# A helical minibinder against a winged helix-turn-helix regulator

The starting design is a helical minibinder of 90 residues, modelled against a winged helix-turn-helix transcriptional regulator from Bacillota.

Target sequence: MESMTATAGILKLLANPVRLCLLQKLLGEGELNVSQITSCMDVSQSAISQHLAKLRLNGIVEARKAGNQVFYACRRDDIRDIMAALFKEER

Starting design: NEEEEEEFEEEIQEIFEKAFRLFGRYGSRILRTIKLLILFAVLAEDDEDFRQIFEMILKNNPEFRRFVEENPDFIKMLIDMAREVRRRNQ

Folding the sequences together gives this model.
């Protein structure tokens, strides 16, 4: 079990409605580029890019270049577990 | 600093203990959601960000939505606790 301080650091990054929505989409879809994310959210591409950069800098998401596009994914099981506790489907 | 982190952890643990006394009967899944929401209420940039997060969770967690319907003062309690923690740590 992580300490409360380490968990609070992670949760501070997640305590933003745009970043939570980004993580929900990445965990649900697997891997998305910024264009795909922007088409699904009512948030500017610039703001989405800034939030993704913050998540990447802090190790929450990974980025992979493919040609002129960058694809983002969240591959951390601890993040998946937190999101599952918050966002449960019925049953 | 280390003293401030210890005070923060102690305050959070006291709130978690209160949450367990008040809501532990709803089971471990609901209690975990409550604990995460307590932390979000304290850690969010402002009350508006937290309210948006809370609305997202209500929309996407039917078990938790039922809990809130049974406990209508819950969100006010969370916001009051978060303001108290932020005030003490300013």
């Amino acid at each position: 079990m992580e300490s409360m301080t380490a968990t609070a650091g992670i949760l501070k990054l997640l305590a933003n409605p745009v970043r939570l929505c980004l993580l929900q989409k990445l965990l649900g879809e697997g891997e998305l580029n910024v264009s795909q994310i922007t088409s699904c959210m009512d948030v500017s591409q610039s703001a989405i890019s800034q939030h993704l950069a913050k998540l990447r800098l802090n190790g929450i998401v990974e980025a992979r270049k493919a040609g002129n596009q960058v694809f983002y994914a969240c591959r951390r099981d601890d993040i998946r577990d937190i999101m599952a506790a918050l966002f449960k489907e019925e049953r | 600093n280390e003293e401030e982190e210890e005070e923060f952890e102690e305050e959070i643990q006291e709130i978690f203990e209160k949450a367990f006394r008040l809501f532990g009967r709803y089971g471990s899944r609901i209690l975990r959601t409550i604990k995460l929401l307590i932390l979000f209420a304290v850690l969010a940039e402002d009350d508006e960000d937290f309210r948006q997060i809370f609305e997202m969770i209500l929309k996407n967690n039917p078990e938790f939505r039922r809990f809130v319907e049974e406990n209508p003062d819950f969100i006010k309690m969370l916001i009051d606790m978060a303001r108290e923690v932020r005030r003490r740590n300013q």

The binder's first helix meets the target's N-terminal end, with E9, I12 and F16 around target M4. Its second helix lays L36, L39, F40 and L43 across a largely nonpolar surface that includes target L11, A15 and L86. The third helix brings I53, M56 and I57 to the patch around target P17, L20 and F87, and binder N60 and N61 hydrogen-bond to the target's backbone nearby.

Nothing here has been measured: the structures and all effects on binding are computed predictions. Each mutant is compared with the parent sequence, meaning the best design up to that point.

## Nonpolar contacts along the three helices

The first mutant, L36A, is predicted to bind worse. Leucine at this position in the second helix reaches target L11, I82 and L86, whereas alanine only grazes L86. Other contacts go too: binder R32 leaves target A85, F40 leaves L20, and I57 leaves L86. Shortening the side chain probably opens a cavity and loosens the surrounding packing. L36 stays.

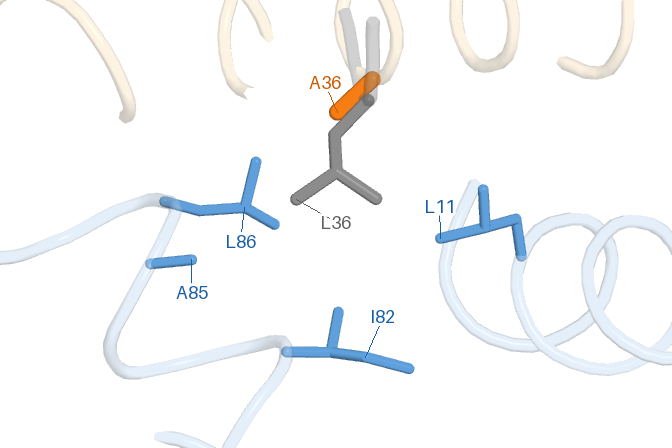
L36A beside target L11, I82, A85 and L86, with the old side chain in gray, the new one in orange and target residues in blue. In every panel, a dashed line is a polar contact in that particular model; the discussion ignores those that don't recur across predictions.

With F16Y, predicted binding is essentially unchanged. Phenylalanine in the first helix rests against target M4, while tyrosine, with its added hydroxyl, makes no consistent contact with the target. That particular contact seems to contribute little, and the parent sequence keeps F16.

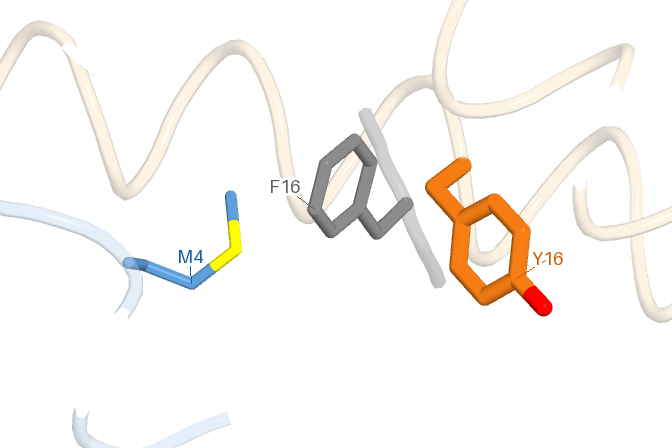
F16Y shown with target M4.

I53P is strongly disfavored by the calculation. Isoleucine lies against target A15, N16, P17 and L20, but with proline the binder cannot be placed reliably on the target. Proline lacks the backbone NH that a helix needs for hydrogen bonding, so it probably distorts the third helix as well as removing a well-placed side chain. The replacement is dropped.

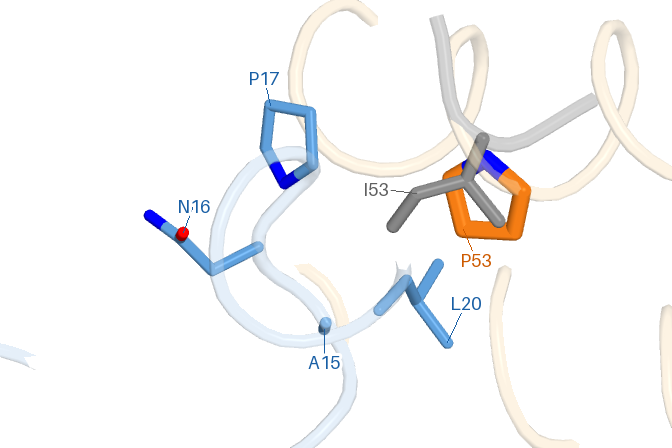
I53P shown with target A15, N16, P17 and L20.

## The rim near the target's C-terminal end

The R29H mutant is predicted to bind better. Arginine in the second helix puts a positive charge near target K88, which is also positive. Histidine is shorter and mostly uncharged at neutral pH, and it only brushes that lysine. With no substantial new contact, relief of repulsion is a likely source of the gain. R29H enters the parent sequence.

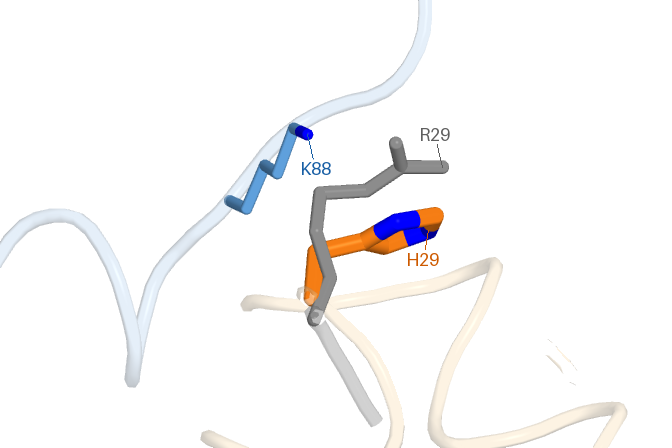
R29H shown with target K88.

N60Q leaves predicted binding about where it was. Both amides, at the end of the third helix, touch target F87 and allow a backbone-to-backbone hydrogen bond with K88. The longer glutamine also hydrogen-bonds to target Q24, but an exposed bond like this may gain little over bonding to water. The parent sequence retains N60.

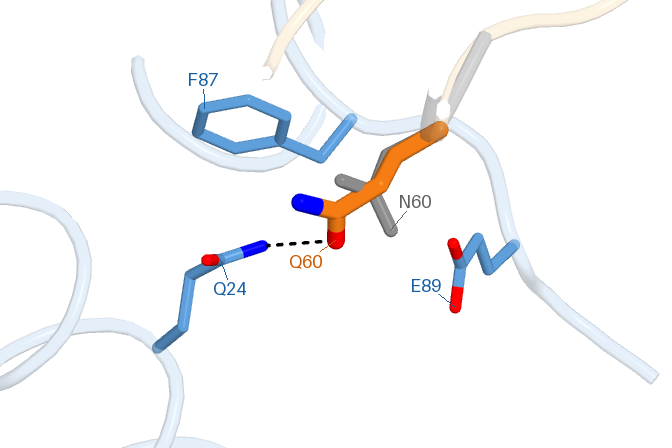
N60Q shown with target Q24, F87 and E89.

Predicted binding is weaker with H29F. Where histidine scarcely meets target K88, phenylalanine settles against both A85 and K88, and binder N61 loses its own contact with K88. The larger ring may disturb its neighbors at this edge. More contact from one residue need not improve the whole interface, and H29 stays.

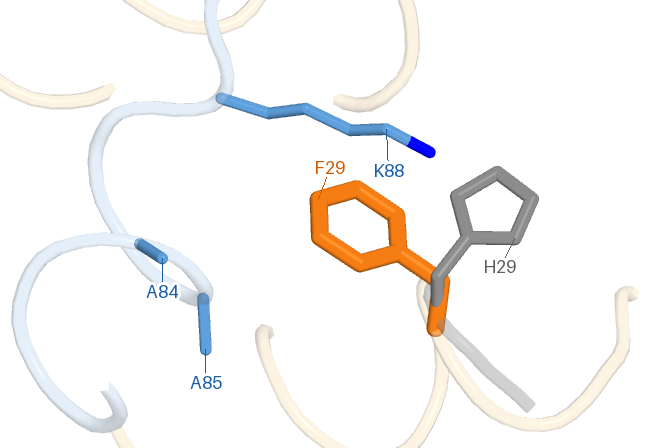
H29F shown with target A84, A85 and K88.

The calculation is indifferent to R32K. In the parent sequence, this second-helix arginine touches target A85 and hydrogen-bonds to the backbone of D81. Lysine keeps the charge and the A85 contact but loses the bond, and binder L43 slips away from target A8. Neither loss appears costly here. R32 is retained.

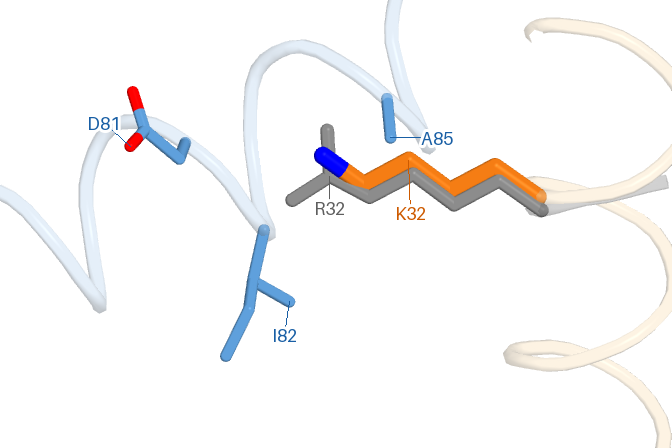
R32K shown with target D81, I82 and A85.

## Across the second and third helices

The mutant L43I+D49E+M56Q is expected to be a much weaker binder. Isoleucine at 43 keeps target L11 and K12 but loses A8. Binder D49 lies against target P17, whereas glutamate only skims A15. Glutamine at 56 keeps L20 and F87 but gives up methionine's contacts with P17 and C21, and binder I53 also pulls away from N16 and P17.

A new salt bridge between binder E63 and target K88 does not compensate. Uncovering P17 may contribute to the decline, but this mutant cannot apportion the effect among its replacements. None is carried forward.

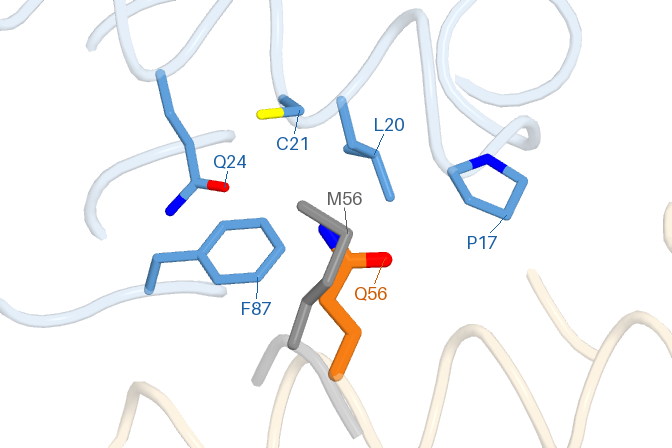
M56Q, from L43I+D49E+M56Q, shown with target P17, L20, C21, Q24 and F87.

L36I is predicted to bind more tightly. Leucine touches target L11, I82 and L86, while isoleucine in this model holds only L86, and binder E5 gains a distant contact with target T5. These contacts do not readily explain the improvement. Unlike alanine, isoleucine preserves the nonpolar bulk, and its different branching may fit the site better. L36I joins R29H in the parent sequence.

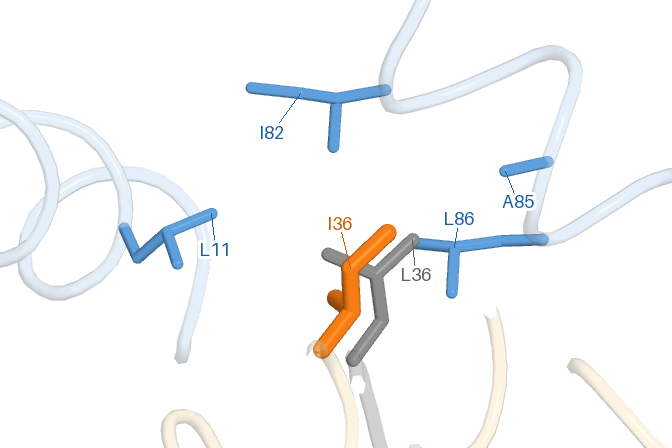
L36I shown with target L11, I82, A85 and L86.

H29Y is disfavored by the calculation. Tyrosine, like histidine, makes only glancing contact with target K88. Elsewhere, binder E5 loses target T5, and R32 loses its hydrogen bond to the backbone of D81. Since phenylalanine also fares worse than histidine, removing the positive charge is probably only part of what this position needs, and a compact, polar side chain may matter too. H29 remains.

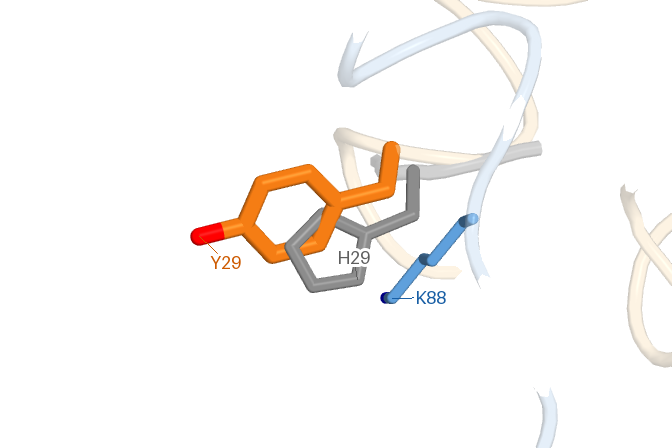
H29Y shown with target K88.

I53M is predicted to bind about as well as the parent sequence. Methionine covers the same target residues as isoleucine, A15, N16, P17 and L20, and binder I36 picks up target I82. In contrast to proline, methionine suits a helix, so the site seems to accept different nonpolar shapes provided the backbone is preserved. With no clear gain, I53 stays.

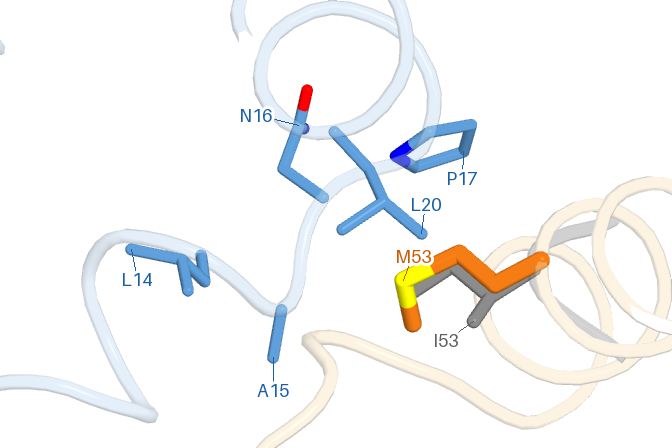
I53M shown with target L14, A15, N16, P17 and L20.

## The central patch and its flanks

The calculation favors E9V+F40L+N60Q. Valine at 9 keeps the contact with target M4 but gives up glutamate's hydrogen bonds to T5. Leucine at 40 still meets target L11, A15 and L86, without reaching L14 and L20 as phenylalanine does. Glutamine at 60 keeps F87 and bonds to Q24, while the backbone bond to K88 disappears. Elsewhere, binder L39 gains target M4, E5 loses T5, and N61 loses a hydrogen bond to the backbone of A85.

A smaller residue at 40 and a nonpolar one at 9 might let the helices seat more comfortably. N60Q made little difference alone in an earlier background, which points toward the other replacements, but neither is isolated. All three pass into the parent sequence.

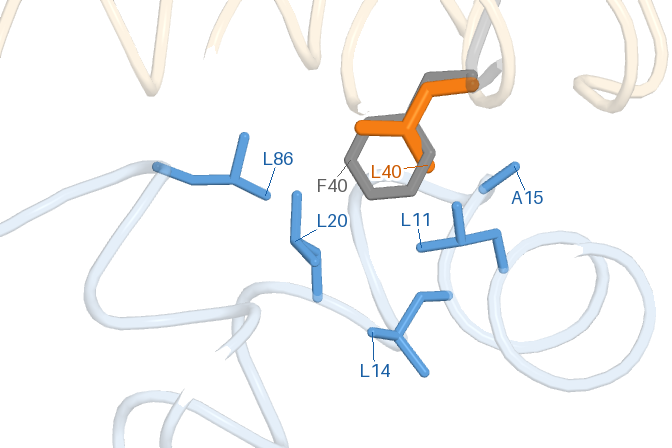
F40L, from E9V+F40L+N60Q, shown with target L11, L14, A15, L20 and L86.

## Along the target's N-terminal helix

The L43D mutant is predicted to bind more weakly. Leucine spans target A8, L11 and K12, while aspartate touches only K12 and forms no salt bridge despite the opposite charges. Binder L40 gains target L14, but L39 loses M4. A short, charged side chain is probably a poor cover for the nonpolar surface of A8 and L11. L43 is kept.

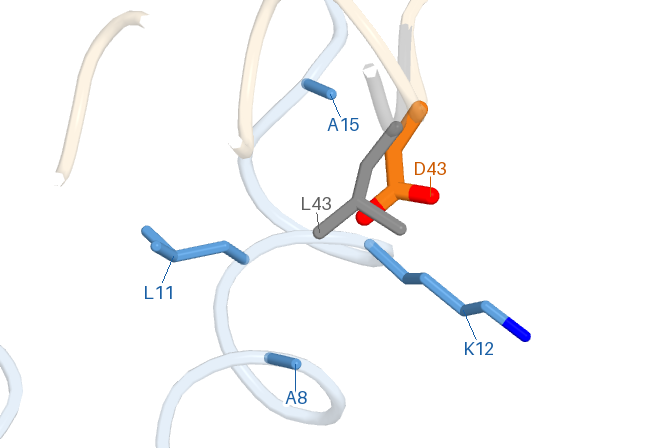
L43D shown with target A8, L11, K12 and A15.

E5V makes no real difference to predicted binding. Near the start of the binder's first helix, glutamate and valine each just graze target T5. The position seems too peripheral for added hydrophobicity to help, and the parent sequence is unchanged.

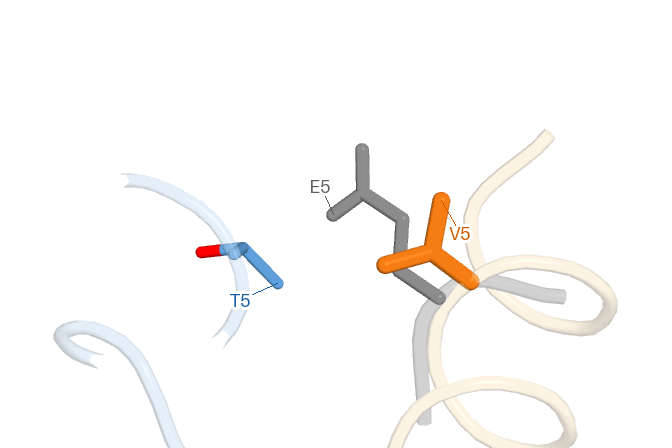
E5V shown with target T5.

With L43I, now on its own, predicted binding is far weaker. Isoleucine touches target A8, L11 and K12 just as leucine does, and binder Q13 gains target M4 while L39 loses it. So small a change in contacts does not account for so large a decline. Isoleucine branches closer to the backbone, which may strain the helix or alter how it sits. Aspartate and isoleucine together suggest that both nonpolar character and leucine's shape matter here. L43I could also explain much of the decline in L43I+D49E+M56Q, although the background differs. L43 stays.

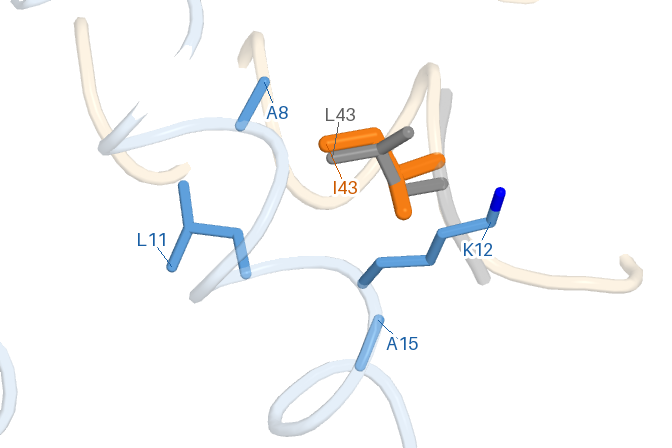
L43I shown with target A8, L11, K12 and A15.

E5Q is neither favored nor disfavored by the calculation. Glutamine remains at the fringe of target T5, and a salt bridge appears far away between binder E63 and target K88 without evident benefit. Charged, neutral polar and nonpolar residues all behave alike at position 5, so E5 is retained.

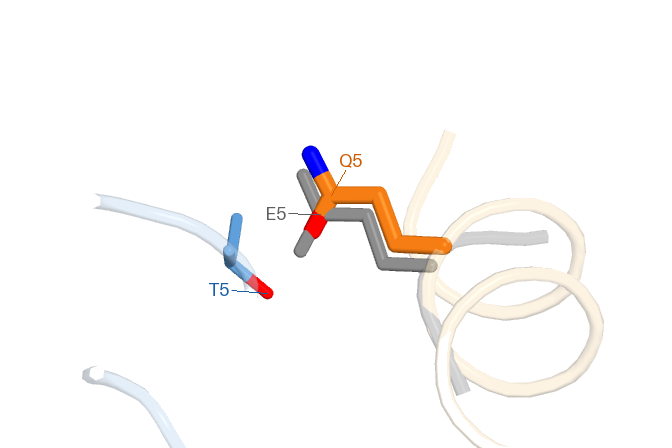
E5Q shown with target T5.

## Both sides of the nonpolar surface

R32M+L40F+M56R is predicted to bind far worse. Arginine at 32 lightly touches target D81, I82 and A85, and leucine at 40 meets L11, A15 and L86, but neither methionine nor phenylalanine holds a stable target contact in their place. Arginine at 56 keeps F87 and hydrogen-bonds to Q24, while abandoning P17, L20 and C21. Binder V9 and L39 also lose target M4, and I36 loses L11.

Much of the interface comes apart. A charge on the nonpolar patch beneath position 56 is a plausible cause, but the replacements cannot be separated, and phenylalanine at 40 sits well against the target in the starting design. None is adopted.

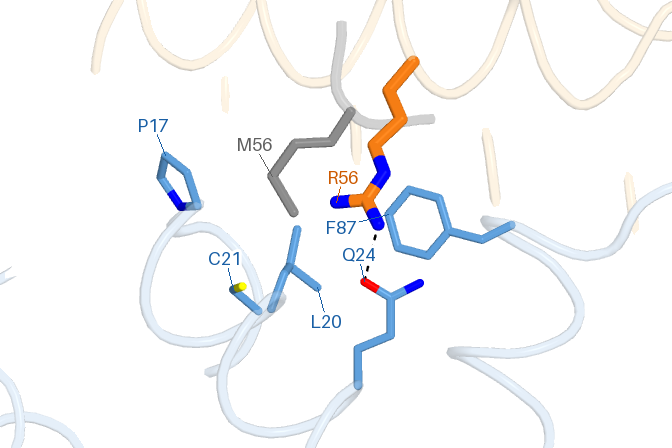
M56R, from R32M+L40F+M56R, shown with target P17, L20, C21, Q24 and F87.

## The resulting interface

The best design overall carries E9V+R29H+L36I+F40L+N60Q. It is expected to be a much stronger binder than the starting design, and its interface is modelled with confidence.

Final design: NEEEEEEFVEEIQEIFEKAFRLFGRYGSHILRTIKILILLAVLAEDDEDFRQIFEMILKQNPEFRRFVEENPDFIKMLIDMAREVRRRNQ

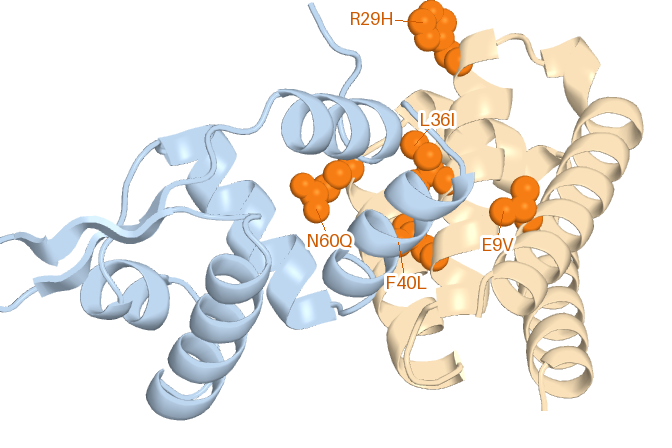
The whole final complex, with the target in pale blue, the binder in pale orange and side chains that differ from the start as orange spheres.

The predictions favor a continuous nonpolar face on the binder's second and third helices. In the final model, binder I36, L39, L40 and L43 surround target L11, with I36 also reaching I82 and L86. Position 36 needs bulk and does best with isoleucine, whereas position 43 does best with leucine. Binder I53, M56 and I57 cover the patch formed by target P17, L20 and F87, and methionine serves equally well at 53. Support for L40 and M56, and for V9 beside target M4, comes only from combined replacements.

At the rim, the predictions favor compact, largely neutral histidine at 29, near target K88. Binder T33 and N61 hydrogen-bond to the target's backbone and Q60 to its Q24 side chain, while the single replacements tried at 5, 16, 32 and 60 matter little. The calculations argue against alanine at 36, aspartate or isoleucine at 43, proline at 53, and arginine, phenylalanine or tyrosine at 29, and more tentatively against polar or charged side chains at 56.